The site on this SRPBCC family protein from Pedobacter poses a mixed chemical problem. Much of it is loop, with aromatic rings, charged side chains and backbone polar groups lying close together, so a binder must cover nonpolar surface while compensating any polar group that it takes out of water.

Target: MKNQDIEITVLIKAPVTKIWNAISSVEEMKNWYFTLKDFKPVPGFKFKFWAGPDEKQYLHCCEVIDVEPLKRLSYTWRYEGFPGNSLVIWILEEQQNNHTLLILKHVDVETLKNEYPAFDPENFVAGWKSITHNLKEYAER

Starting design, a helical minibinder of 65 residues: GLSYKELVRRLLQNIPFRHAYHQLQYDFDDYLEEHGASASREEIREQFRELKRKQRELIERWLAQ

Structure prediction before any mutation:
Amino acid sequence: MKNQDIEITVLIKAPVTKIWNAISSVEEMKNWYFTLKDFKPVPGFKFKFWAGPDEKQYLHCCEVIDVEPLKRLSYTWRYEGFPGNSLVIWILEEQQNNHTLLILKHVDVETLKNEYPAFDPENFVAGWKSITHNLKEYAER
Amino acid sequence: GLSYKELVRRLLQNIPFRHAYHQLQYDFDDYLEEHGASASREEIREQFRELKRKQRELIERWLAQ
């Protein structure tokens, strides 16, 4: 991981097909991810959503870049009205015993930094840890 | 006790709350997309006040549980 890039690794005791369905379907995302209006795992698909750590919410603007079923999903990540752009990458590695190693990367996250503390890297790290924990709990049910 | 900001932070970890909270924002966004070019400034401001009122009421309802 570069100094400013985020990388989180989680072992999930569920088959890779289950994790893939969870991260590629808006209906499944409602159970663990941010609240999206729509999502399609197709390069070029653009989506926006509101999220933030407290009553101040920020509009995320994303575009799907790479989709390799059962292996990788990536989308850009920027904010309406704020500088910077970044890339979120979900990587799935099939393990023995129908387990999945989930790797989340957030590349160029430092470009998002601005005058508001919500955009500090440690807040992104905390948020992704919470989100990947939710995915693990959801998938292991 | 916890500050208001910290209480909201904890509520946003609750997925049903988060969905309801963000749905209020999406409803306002939809209003702006459909009516924003034709609505008066005062009408838009009233819709924004209504969004904030609904968000506060949702927070208060969940904190009362």

All structures and binding outcomes here are predicted, not measured. Each mutant is made from, and compared with, the best design so far, called the parent.

The first mutant is R18->F + Y21->D, in binder helix 2. R18 hydrogen-bonds to the backbone of target Y33, while Y21 bonds to the backbone of target E55 and rests against Q57. The prediction: a far worse binder, with no reliable placement on the target. Lost backbone bonds or a new acid near target E55 may be responsible, but the two substitutions cannot be separated.

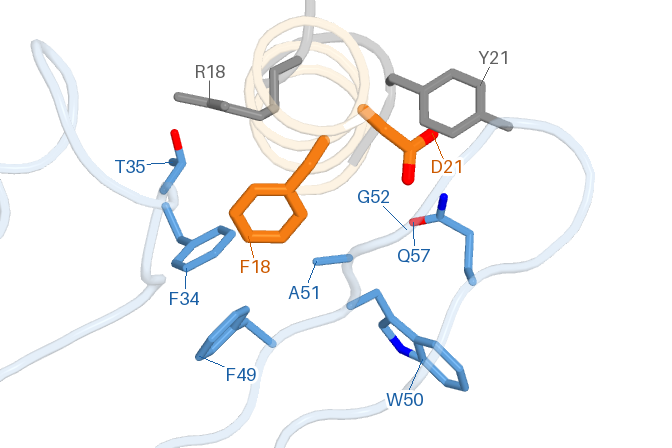
R18->F + Y21->D near target F34, T35, W50 and Q57, with old side chains gray, new ones orange and target residues blue. Here and below, any dashes link polar atoms that lie close in one sampled model; the text goes by what most predictions agree on, which may be fewer bonds.

R9->Y replaces a helix 1 arginine that lies against target P53 and forms a salt bridge with D54. Once it is introduced, the modelled interaction strengthens, and this mutant becomes the parent. Y9 keeps only the P53 contact, while binder Y4 and H22 gain packing against target E55 and Q57, respectively. In this background, packing may outweigh the lost charge pair.

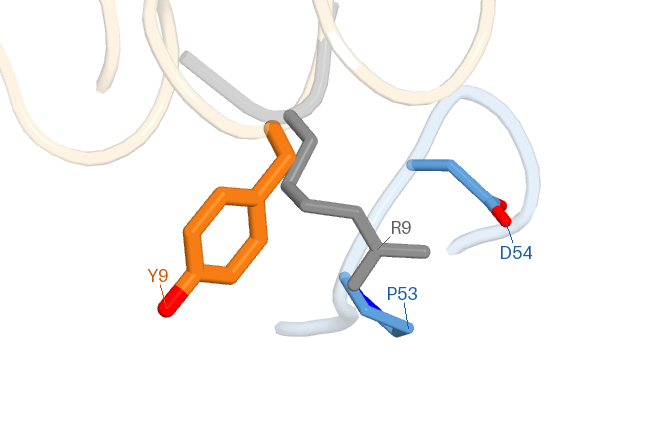
R9->Y beside target P53 and D54.

L12->F alters a helix 1 leucine that touches target D54. Predicted binding improves, and the substitution is carried forward. F12 spans target P53, D54, E55 and Q57, and binder I59 now reaches E55, although binder Y4 loses E55 and K5 loses D54. The broad, flat ring probably covers this loop more fully than leucine can.

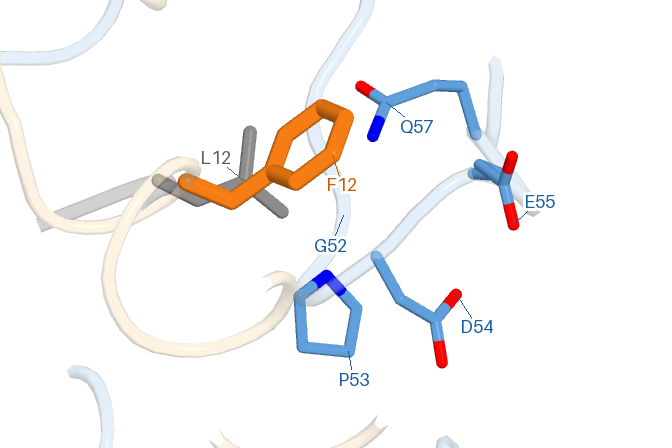
L12->F with target P53, D54, E55 and Q57.

I15->S changes the helix 2 residue that sits against target W32. The calculation places this mutant far below the parent and finds no dependable bound arrangement. A small, polar serine presumably cannot supply the nonpolar cover that isoleucine gives the tryptophan.

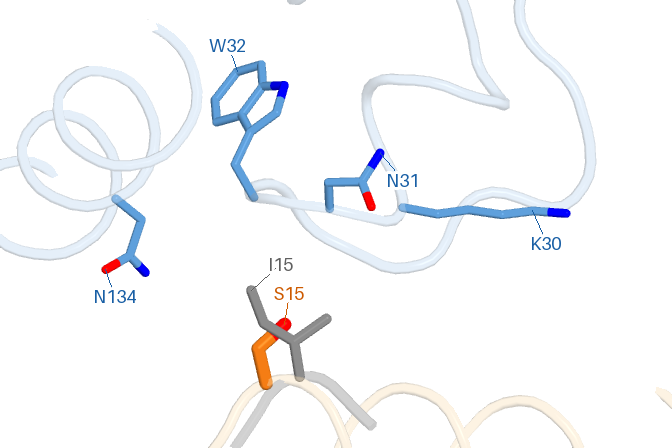
I15->S near target K30, N31, W32 and N134.

Y21->I replaces a helix 2 ring that, in the current parent, leans on target Q57. It counts as a large loss for predicted binding. I21 makes no persistent target contact, suggesting that the shorter, branched side chain cannot bridge the gap.

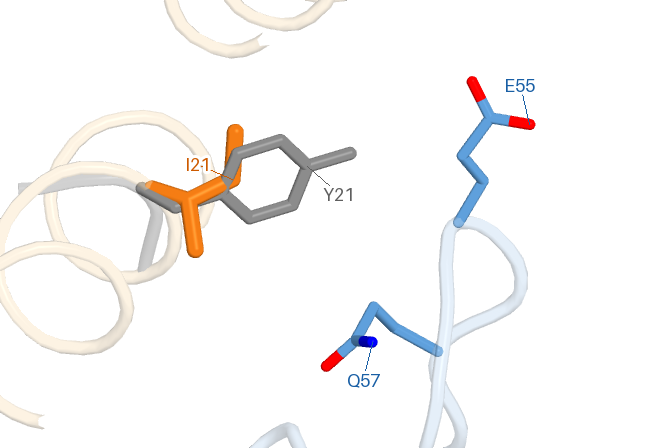
Y21->I beside target E55 and Q57.

H19->L removes a helix 2 histidine that contacts target K30 and T35, hydrogen-bonding to the K30 backbone and to T35. The computed result: a much poorer binder. L19 still touches both residues but bonds to neither, so packing alone appears insufficient here.

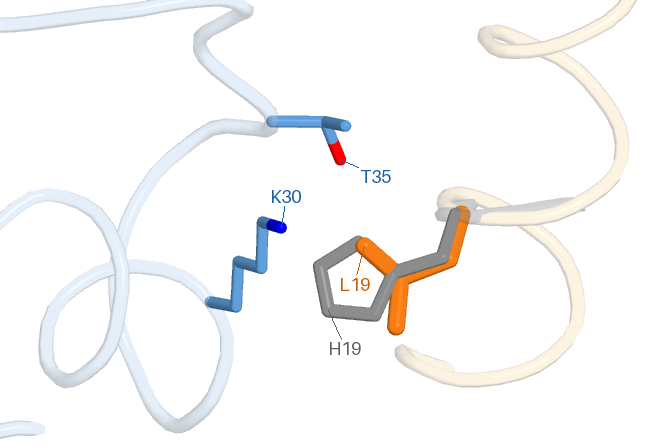
H19->L beside target K30 and T35.

H19->F + D29->S changes the same histidine together with a helix 2 aspartate that hydrogen-bonds to target W50. With both introduced, the predicted interaction weakens sharply, and the binder's position becomes uncertain. Phenylalanine cannot reproduce the histidine's bonds and serine may be too short to reach W50, so either could contribute.

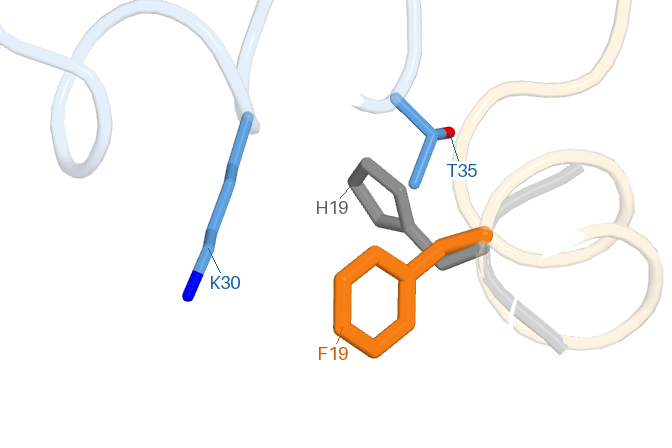
H19->F near target K30 and T35, with the mutant overlaid on the parent's pose.

R18->A + D29->Y replaces the binder's hydrogen-bond partners for the target Y33 backbone and for W50. Expected binding worsens greatly, and no credible complex emerges. Alanine offers no polar tip and tyrosine adds considerable bulk, but their shares of the loss are unresolved.

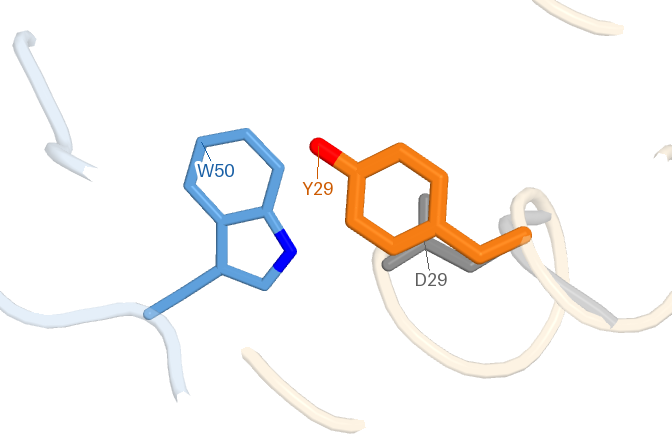
D29->Y near target W50, with the mutant overlaid on the parent's pose.

R18->L changes only the arginine that bonds to the target Y33 backbone. Modelling ranks it far beneath the parent, without a well-defined binding mode. Replacing R18 is thus damaging by itself, probably because the backbone calls for a long hydrogen-bond donor, which phenylalanine and alanine also fail to provide.

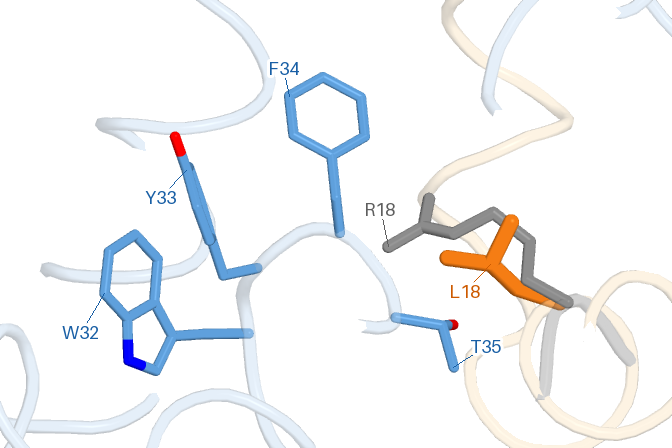
R18->L with target W32, Y33, F34 and T35.

Y26->K replaces a helix 2 tyrosine that nestles against target K37, F49 and W50 and bonds to the backbones of T35 and W50. This is a heavy predicted loss, leaving the binder without a reliable placement. Lysine likely cannot match a rigid ring that both fills space and positions a hydroxyl, and it may repel target K37.

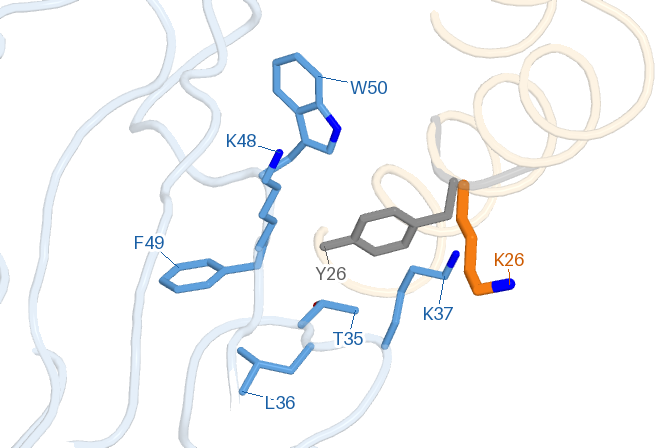
Y26->K among target T35, K37, F49 and W50, with the mutant overlaid on the parent's pose.

D29->A removes just the carboxylate that bonds to target W50. The modelled outcome: a far weaker binder, with no trustworthy bound structure. The aspartate plausibly secures this part of helix 2 by accepting a hydrogen bond from the tryptophan.

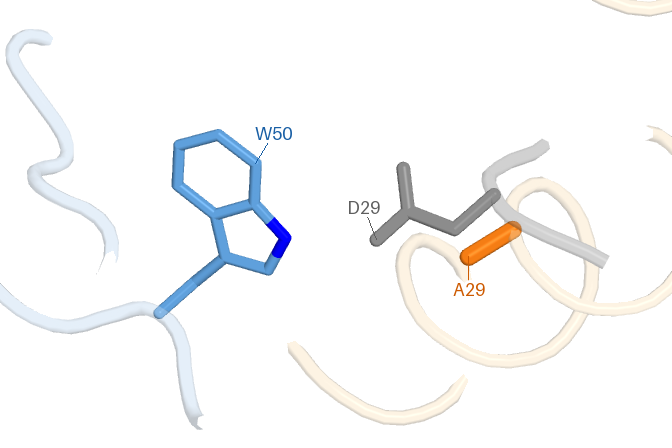
D29->A beside target W50.

V8->H alters a helix 1 valine in contact with target D54. Once histidine is in place, the computed interaction weakens, though less severely than in the preceding losses. H8 only grazes target P53 and E55, so the larger, more polar ring seems to fit the loop less well than valine.

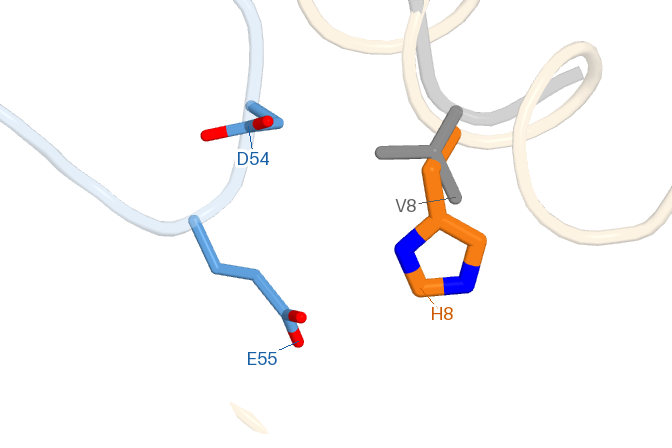
V8->H beside target D54 and E55.

F12->K + I59->P replaces the ring covering target P53, D54, E55 and Q57, along with a helix 3 residue touching E55. Predicted binding deteriorates steeply, and the complex cannot be modelled with confidence. Lysine may forfeit the ring's packing and proline may distort helix 3, but neither effect is isolated.

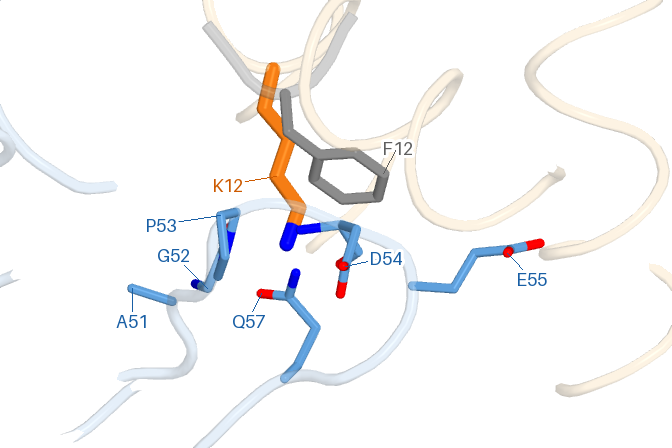
F12->K near target P53, D54, E55 and Q57, with the mutant overlaid on the parent's pose.

H22->L changes a helix 2 histidine that lies against target T35 and W50 and bonds to Q57 and the W50 backbone. The prediction puts it far below the parent. L22 touches all three residues without hydrogen bonds, and binder F12 loses its contact with Q57. A bulky, branched hydrocarbon may crowd this partly polar spot and disturb neighboring packing.

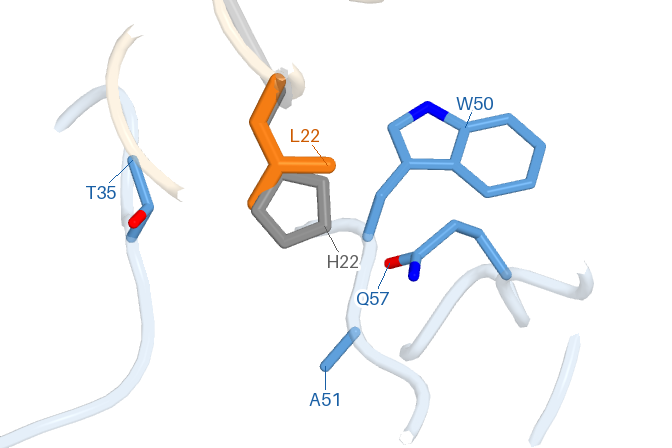
H22->L among target T35, W50, A51 and Q57.

D29->K reverses the charge of the binder residue bonded to target W50. It amounts to a major setback for expected binding, with no convincing docked arrangement. Charged lysine cannot accept a hydrogen bond, and nearby target K48 may repel it.

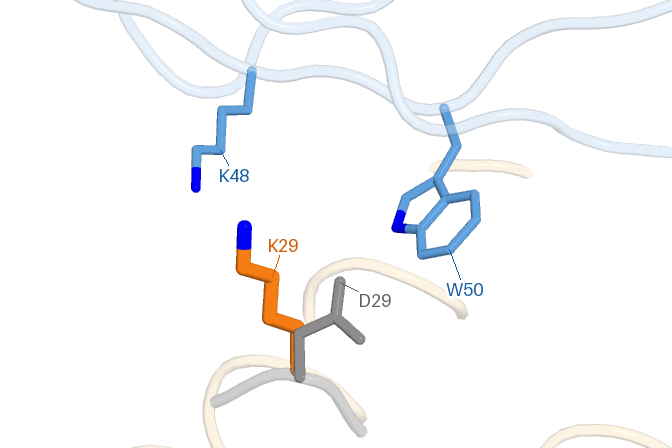
D29->K beside target K48 and W50.

F12->Y adds a hydroxyl to the ring lying across target P53, D54, E55 and Q57. The predicted result: a far worse binder. Y12 retains all but E55, while binder V8 loses target D54 and I59 loses E55. Accommodating the hydroxyl may shift the loop away from these neighbors.

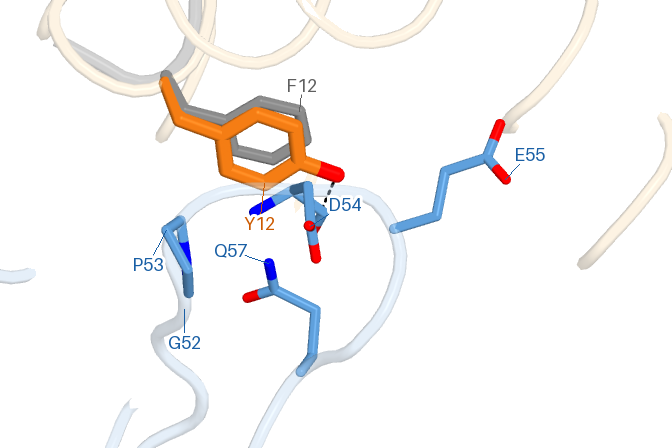
F12->Y with target P53, D54, E55 and Q57.

Y9->R + H22->A restores arginine where tyrosine touches target P53, and trims the histidine that engages target T35, W50 and Q57. With this pair introduced, the modelled interaction strengthens, and both substitutions are kept. R9 regains its salt bridge with target D54, A22 touches only T35, and binder V8 shifts from D54 to E55. The histidine's hydrogen bonds are evidently dispensable in this setting, and alanine may fit where leucine crowds. Neither substitution can take sole credit, and the contacts do not explain why tyrosine was favored at position 9 earlier.

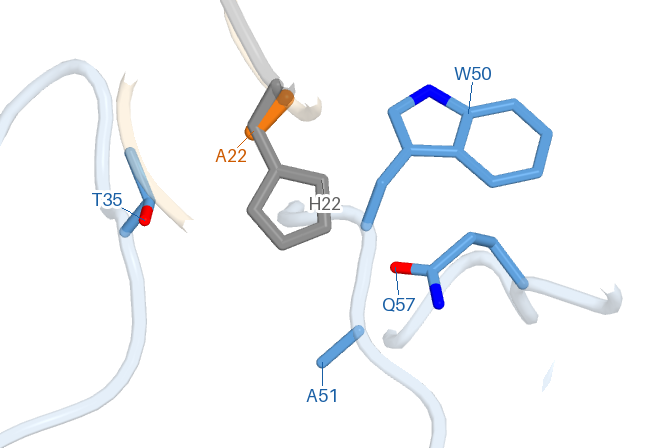
H22->A among target T35, W50, A51 and Q57.

This last mutant is the best design overall. It differs from the start only by L12->F + H22->A, yet is predicted to bind far better, through a confidently modelled interface.

Final design: GLSYKELVRRLFQNIPFRHAYAQLQYDFDDYLEEHGASASREEIREQFRELKRKQRELIERWLAQ

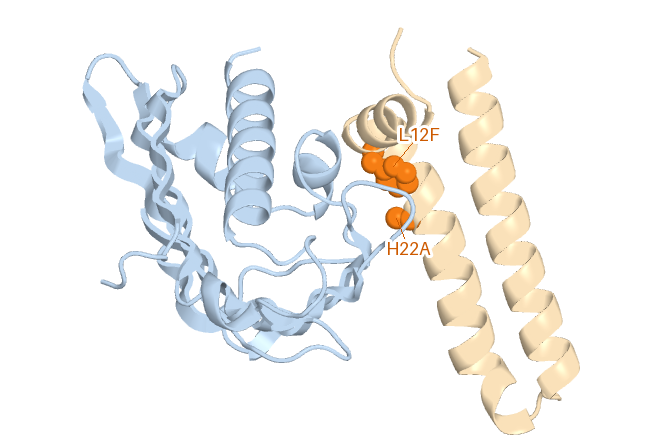
The final complex, with the target pale blue, the binder pale orange and the side chains from L12->F + H22->A as orange spheres.

For this target, the predictions favor a binder whose helix 2 combines specific hydrogen bonds with nonpolar packing. The polar positions are a long donor at R18 for the target Y33 backbone, a hydrogen-bonding ring at H19 for target K30 and T35, and an acceptor at D29 for target W50. Packing comes from hydrophobic I15 against target N31 and W32, aromatic Y21 against target Q57, and Y26, which both fills the space by target K37, F49 and W50 and bonds to the backbone. On helix 1, the models prefer phenylalanine at 12 and compact valine at 8 against the target loop from P53 to Q57.

Binder position 9 accommodates arginine or tyrosine, and the best design pairs arginine there with a small alanine at 22. Binder Q13, Q25, D30 and I59 contact target S130, W50, K37 and E55, respectively, but are not tested individually. The predictions argue against hydrocarbon replacements at 18, 19 and 29, serine at 15, loss of the ring at 21 or 26, positive charge at 29, leucine at 22, histidine at 8, and even one added hydroxyl on F12.